# Minibinder variants against an HTH iclR-type domain-containing protein

The target is an HTH iclR-type domain-containing protein from Alphaproteobacteria.

Target sequence: MRDILRSVLLSTARSGRTLTYAELAKQLALQPPHTIHRAGLLLEDLMRDQEAKAEPQLASFVVSRARAGLPTPGFFMLMRELGLYDGPDMGTEARELVEDERARCAQWI

Starting binder sequence: SPVAEEYRRDILARLQELHEVIARQDGELAERMGEVIRRFEAGAPLLDIERGLSRVDAGAKSKEVQAAIREILTIIEQLKAEQ

The two are predicted to dock like this:
């Protein structure tokens, strides 16, 4: 499952697009029920793996429609826990973190 | 919708369980959590619920509380998809 998640997000990053959590769950072909919840848990697993390998965060390409193209607050919470960010989950600083992380992914691929 | 109502009940149950955990540790944080629950029960916009949870997280010192908040936020994403 982690390899499939990486592949989906690498393809997304190369296209210059983003995915919602619902779209990610569909691309992962997760079986009901609770597919979006489970996609979120898989994303957290990937985030920890990438931090351990000093890789940039592919999870920055997954967004909530209600948050104007930002990830859920949970993304920022985990980034803070991992020592990769110490700021808020909305506003200019949050948007800059996400944009910078996506740029780091684009350079890294 | 019946599916959305099921997700709301799941979220509420998890919020109430987390509130009890917090109340044993931190009374001020428990008050913040109580407010989130009251707003959720009142049908407040999910963005307001997310903001409230972020404020609870900011005060939390337990990784277990922080992880529970993140899990609830992923279920909120699930609820958003049903609306």
């Amino acid at each position: 499952m982690r390899d499939i998640l990486r592949s989906v997000l690498l393809s997304t990053a190369r296209s210059g697009r983003t995915l919602t959590y619902a779209e990610l769950a569909k691309q992962l072909a997760l079986q009901p029920p609770h597919t979006i919840h489970r996609a979120g848990l898989l994303l957290e697993d990937l985030m920890r793996d990438q931090e351990a390998k000093a890789e940039p965060q592919l999870a920055s390409f997954v967004v909530s429609r209600a948050r104007a193209g930002l990830p859920t607050p949970g993304f920022f919470m985990l980034m803070r826990e991992l020592g990769l960010y110490d700021g808020p989950d909305m506003g200019t600083e949050a948007r800059e973190l996400v944009e910078d992380e996506r740029a780091r992914c684009a350079q890294w691929i | 919708s019946p599916v959305a109502e099921e997700y709301r009940r799941d979220i509420l149950a998890r919020l109430q369980e987390l509130h009890e955990v917090i109340a044993r540790q931190d009374g001020e944080l428990a008050e913040r959590m109580g407010e989130v629950i009251r707003r959720f029960e009142a049908g407040a916009p999910l963005l307001d619920i997310e903001r409230g949870l972020s404020r609870v997280d900011a005060g939390a010192k337990s990784k277990e509380v922080q992880a529970a908040i993140r899990e609830i936020l992923t279920i909120i994403e699930q609820l958003k998809a049903e609306q």

All structures and binding effects are computational predictions rather than measurements.

## Q66→K and E77→D

Think of Q66→K with E77→D as a large downgrade to predicted binding. In the parent, here the starting design, E77 on binder helix 4 lies against target Y21, S64 and T72 and hydrogen-bonds to S64, while binder Q66 only grazes target M77. The mutant cannot be placed reliably. Shortening the well-connected glutamate is the likelier cause, though the changes are not separated. Neither is kept.

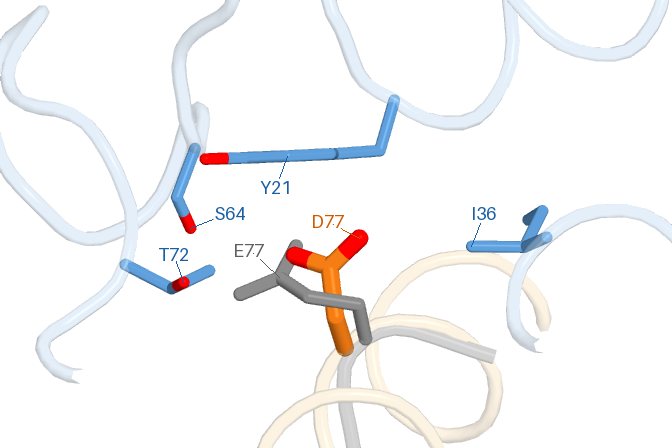
E77→D near target Y21, I36, S64 and T72, with the mutant overlaid on the parent's pose (old side chain gray, new orange, target residues blue). Each close-up shows one of several predicted models, with close polar atoms joined by dashes; some don't hold up in repeat predictions, and the text doesn't count them.

## Y7→I and E77→L

The predicted effect of Y7→I with E77→L on binding is detrimental. Y7 on binder helix 1 rests against target H34, whereas isoleucine finds no lasting contact. Binder L77 still meets target Y21 and T72, but its side chain cannot hydrogen-bond to target S64, and binder K80 loses its bond to that serine too. Either change could be responsible, and the parent stays.

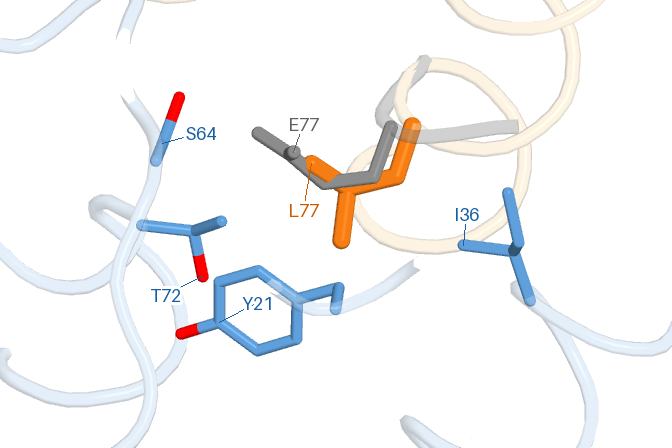
E77→L with target Y21, I36, S64 and T72.

## Q66→K and K80→M

The affinity of the Q66→K, K80→M mutant is estimated to be higher than the parent's. Binder position 66 remains marginal to target M77. Near the end of helix 4, position 80 trades a hydrogen bond to target S64 for packing against target A66, and binder Y7 gains a hydrogen bond to the target H34 backbone. Methionine plausibly suits the nonpolar alanine, but neither change is tested alone. Both are carried forward.

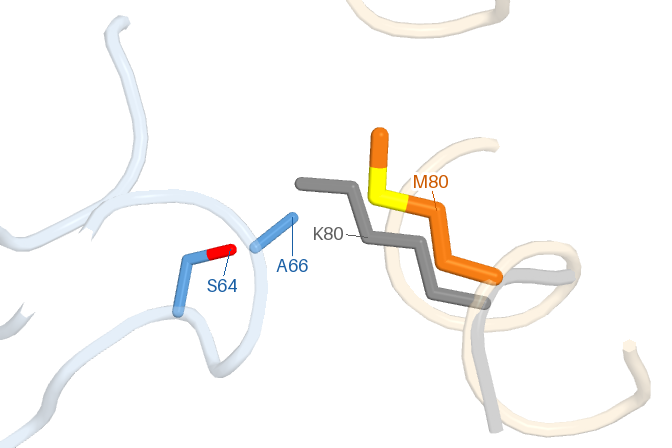
K80→M with target S64 and A66.

## E77→D

The modelled affinity conferred by E77→D alone trails the parent's by a wide margin. The glutamate reaches target Y21, I36, S64 and T72 and hydrogen-bonds to S64; with aspartate, no dependable complex emerges. Aspartate keeps the charge but is one methylene shorter, which suggests that reach matters in this parent. The change is dropped.

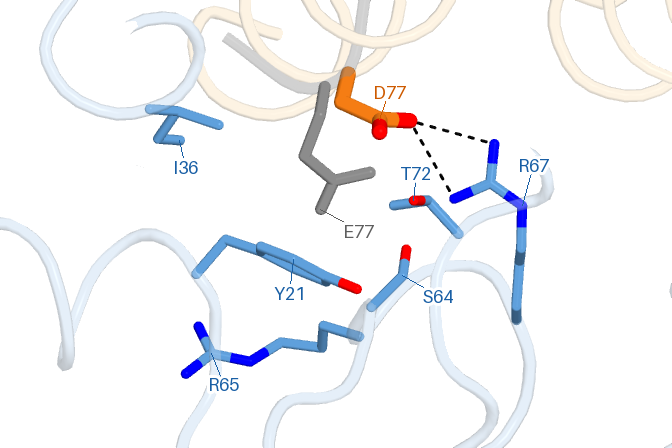
E77→D with target Y21, I36, S64, R65, R67 and T72.

## D57→S and M80→K

D57→S with M80→K is predicted to render the binder less potent at binding than the parent. On binder helix 3, S57 still touches target M77 but lacks the aspartate's salt bridge to target R80. Restoring binder K80 exchanges the contact with target A66 for the earlier bond to target S64. Binder T74 also goes from hydrogen-bonding target H37 to simply resting against it. The cost cannot be assigned to either change, and neither is retained.

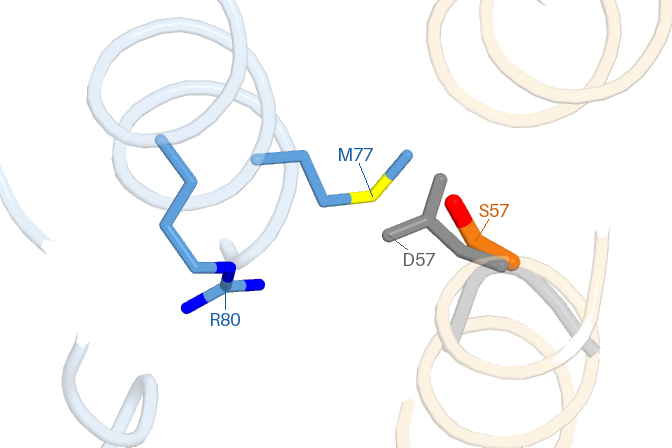
D57→S with target M77 and R80.

## T74→Y

Predicted binding after T74→Y is improved. The threonine, on binder helix 4, hydrogen-bonds to target H37 and touches G40. Tyrosine spreads across target H37, G40 and E44 and hydrogen-bonds to E44 instead. Glycine leaves open space on the target helix, so the ring probably fills it while carrying a hydroxyl out to the glutamate. This mutant becomes the parent.

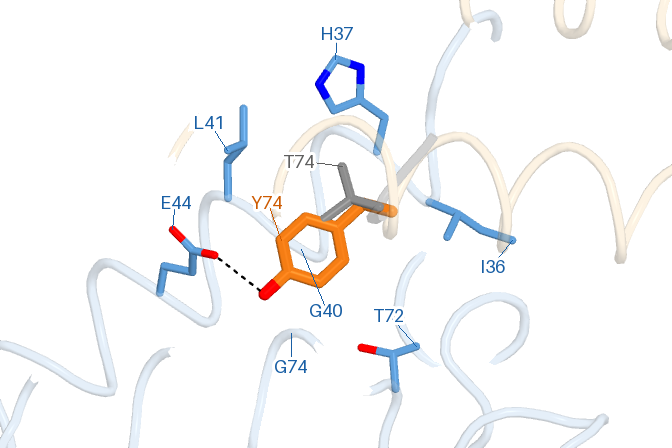
T74→Y with target I36, H37, G40, L41, E44, T72 and G74.

## D10→E and Q78→N

Think of D10→E with Q78→N as roughly neutral for predicted binding. The longer E10 on binder helix 1 settles against target H34, which aspartate only brushed, and binder I75 also reaches that histidine. Binder N78 keeps the glutamine's hydrogen bonds to the backbone of target I36 and H37 but loses the one to T35. The added packing brings no evident net benefit, and the parent stays.

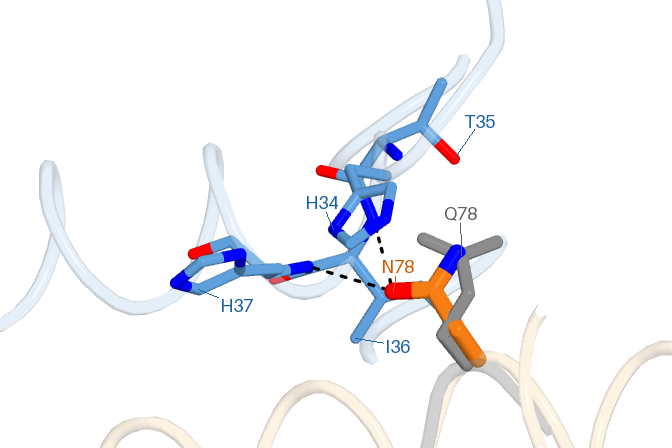
Q78→N with target H34, T35, I36 and H37.

## Q78→N

The computed effect of Q78→N alone on binding is about neutral. The shorter amide again lies against target H34 and I36 and bonds to the I36 and H37 backbone, while binder I75 gains contact with target H34. Backbone groups at the start of a helix often need hydrogen-bond partners, and either amide appears to serve. The bond to target T35 seems dispensable or compensated. Binder Q78 is retained.

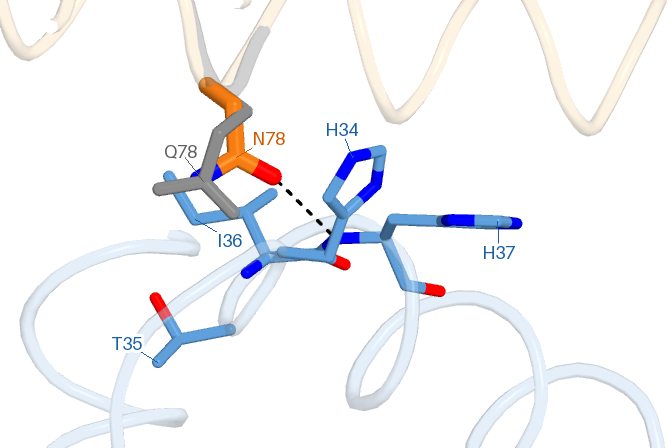
Q78→N beside target H34, T35, I36 and H37.

## E77→D in the Y74 parent

The E77→D mutant's affinity is estimated to be far lower than that of the parent carrying Y74. The aspartate still touches target I36 and T72 and hydrogen-bonds to S64, but it no longer reaches Y21. Binder E71 and Q78 also lose their hydrogen bonds to target H37. Holding the serine with a shorter side chain may pull helix 4 out of position. The change is not kept.

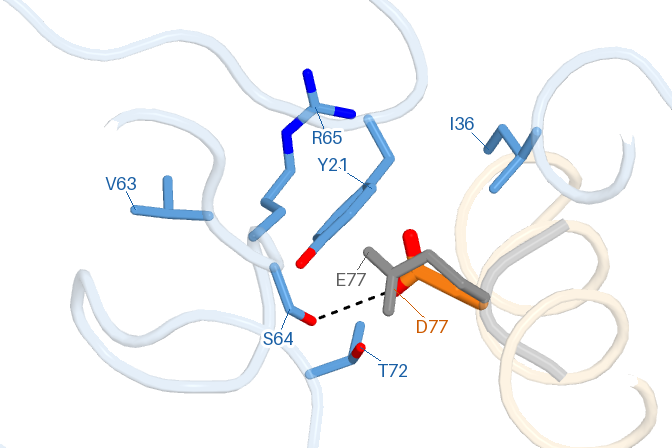
E77→D with target Y21, I36, V63, S64, R65 and T72.

## D57→N, L73→V and E77→D

The predicted affinity conferred by D57→N, L73→V and E77→D together exceeds the parent's. Binder D77 now hydrogen-bonds to target T72 instead of S64. Binder V73 keeps the leucine's contact with target P73, and binder N57 stays against target M77. The salt bridge to target R80 is gone, but binder S54 gains a hydrogen bond to that arginine. Binder Y74 extends onto target L41 and T72, while binder M80 leaves target A66.

Because E77→D alone is so costly in the same parent, one or both companion changes evidently alter its context. The smaller valine may let helix 4 settle differently, although no mutant isolates it. All three changes are carried forward.

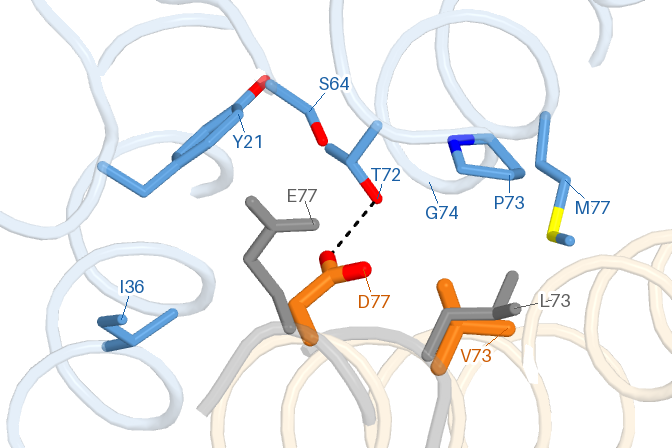
E77→D and L73→V with target Y21, I36, S64, T72, P73, G74 and M77.

## E50→K, R51→M and E71→G

E50→K, R51→M and E71→G are expected to render the binder much less potent at binding than the parent. In the parent, binder E50 lies against target P73, binder R51 skims target M90, and binder E71 contacts target H37 and L41, hydrogen-bonding to the histidine. The mutant has no trustworthy placement. Glycine removes a contacting side chain and may destabilize helix 4, but the charge changes on helix 3 could also contribute. None is kept.

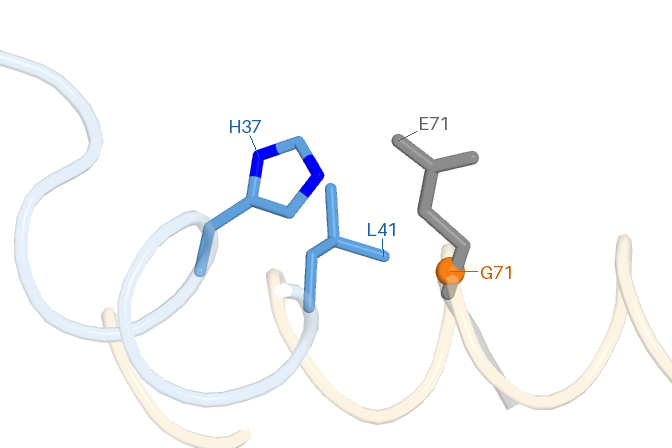
E71→G near target H37 and L41, with the mutant overlaid on the parent's pose.

## R70→L, Y74→E and D77→V

Modelled binding after R70→L, Y74→E and D77→V is sharply reduced, and the bound arrangement is uncertain. Binder R70 forms salt bridges with target E44 and E81 in the parent and lies along target M77 and L78. Leucine cannot supply that charge. Glutamate at binder position 74 removes the ring and would put an acid near target E44, while valine cannot replace the side-chain bond to target T72. Any of these could matter, and the parent stays.

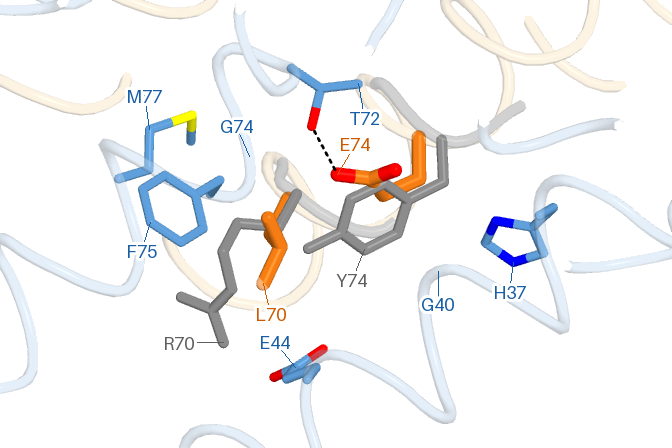
Y74→E and R70→L with target H37, G40, E44, T72, G74, F75 and M77.

## R14→Y and D77→Q

Think of R14→Y with D77→Q as a large downgrade to expected binding. Binder R14 only skirts target H37, and tyrosine makes no persistent contact. Binder Q77 reaches target Y21, I36 and T72 and bonds to S64, much as glutamate once did, but binder Y74 loses target L41 and T72. The longer side chain may undo the parent's fit, though an effect of Y14 within the binder cannot be excluded. Both changes are dropped.

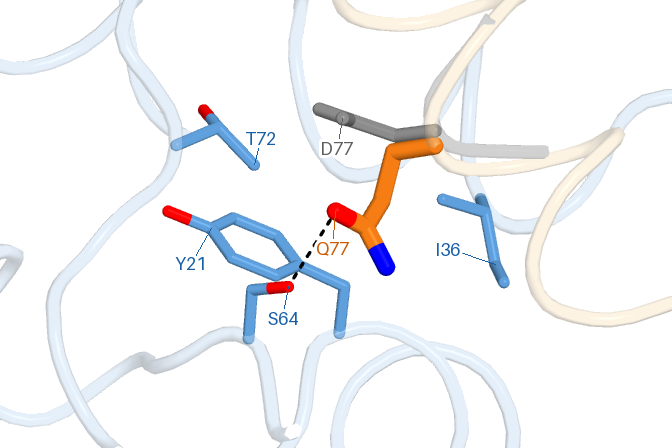
D77→Q with target Y21, I36, S64 and T72.

## E71→Y

The predicted effect of E71→Y on binding is detrimental. Like glutamate, tyrosine at this helix 4 position hydrogen-bonds to target H37 and lies against H37 and L41, so the contacts do not explain the decline. Binder E71 is retained.

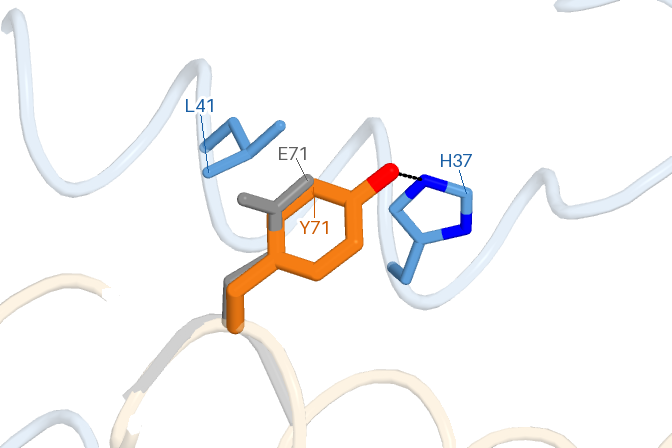
E71→Y with target H37 and L41.

## E50→W, R70→E and I75→E

The affinity of the E50→W, R70→E, I75→E mutant is estimated to be far below the parent's. No reliable complex is obtained. Reversing the charge at binder position 70 would turn attraction to target E44 and E81 into repulsion, a plausible cause. However, binder I75 also gives up its nonpolar surface against target H37, and binder W50 adds bulk near target P73. The parent stays.

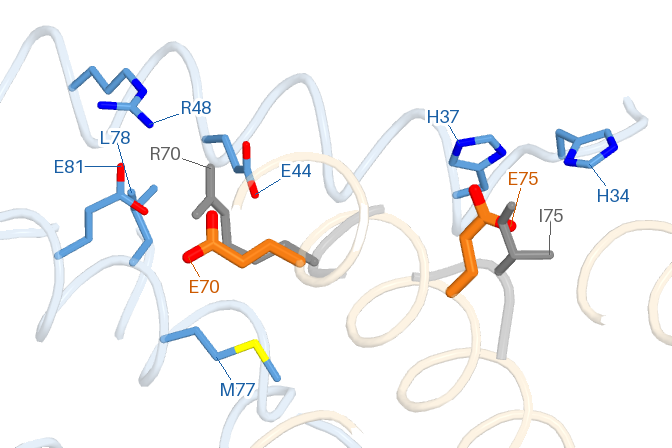
R70→E and I75→E near target H34, H37, E44, R48, M77, L78 and E81, with the mutant overlaid on the parent's pose.

## E71→L and Q78→Y

The computed affinity conferred by E71→L with Q78→Y falls far short of the parent's. Binder L71 covers target H37, G40 and L41 but cannot hydrogen-bond to the histidine. Binder Y78 meets target A22 and I36 and gives up the backbone bonds to T35, I36 and H37. Binder Y7 also leaves target H34, and binder S54 loses its bond to target R80. New contacts elsewhere apparently fail to offset these losses, and neither change is kept.

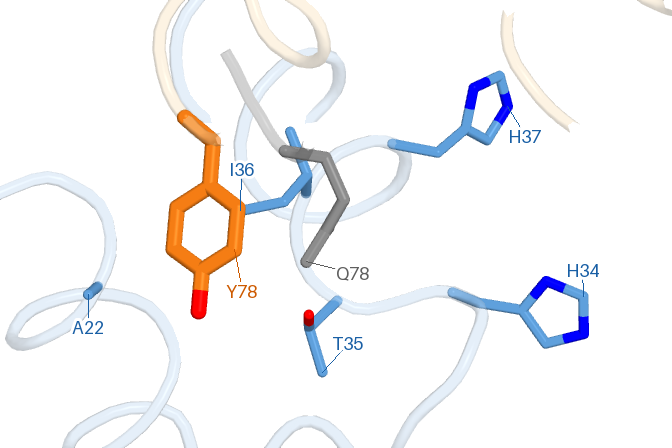
Q78→Y with target A22, H34, T35, I36 and H37.

## D57→N, Q66→K, L73→V, T74→Y, E77→D and K80→M

The best design carries these six changes, and its predicted binding is far better than that of the starting design.

Final binder sequence: SPVAEEYRRDILARLQELHEVIARQDGELAERMGEVIRRFEAGAPLLDIERGLSRVNAGAKSKEVKAAIREIVYIIDQLMAEQ

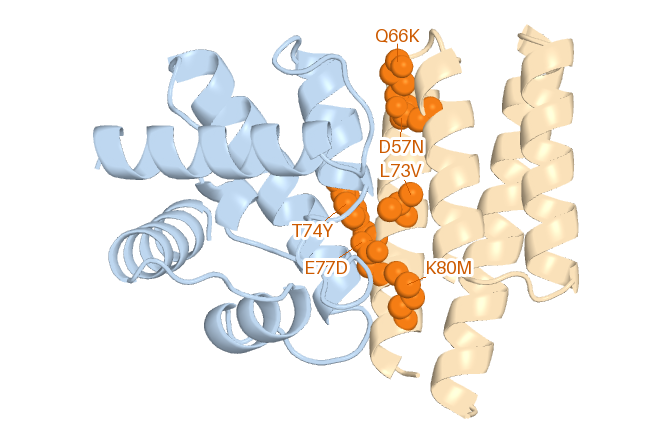
The final complex, with the target pale blue, the binder pale orange and side chains that differ from the start as orange spheres.

The predictions favor an interface carried by binder helix 4. They support arginine at position 70 between target E44 and E81, glutamate at 71 against target H37, and tyrosine at 74 over target G40, the only gain traced to a single change. At binder position 78, either glutamine or asparagine can bond to the target backbone. Binder Y7 adds support at target H34, as does binder S54 at target R80 and D89, while nonpolar binder residues 69, 73 and 75 cover target M77, P73 and H37, respectively.

The preference at binder position 77 depends on context: glutamate is favored alongside D57 and L73, whereas aspartate succeeds only together with N57 and V73. The predictions disfavor shortening that glutamate alone or placing tyrosine at binder position 71. Less directly, since the evidence comes from combined changes, they argue against removing the positive charge at binder position 70, placing acids opposite target E44, and trading the hydrogen bonds at binder positions 71, 77 and 78 for nonpolar packing.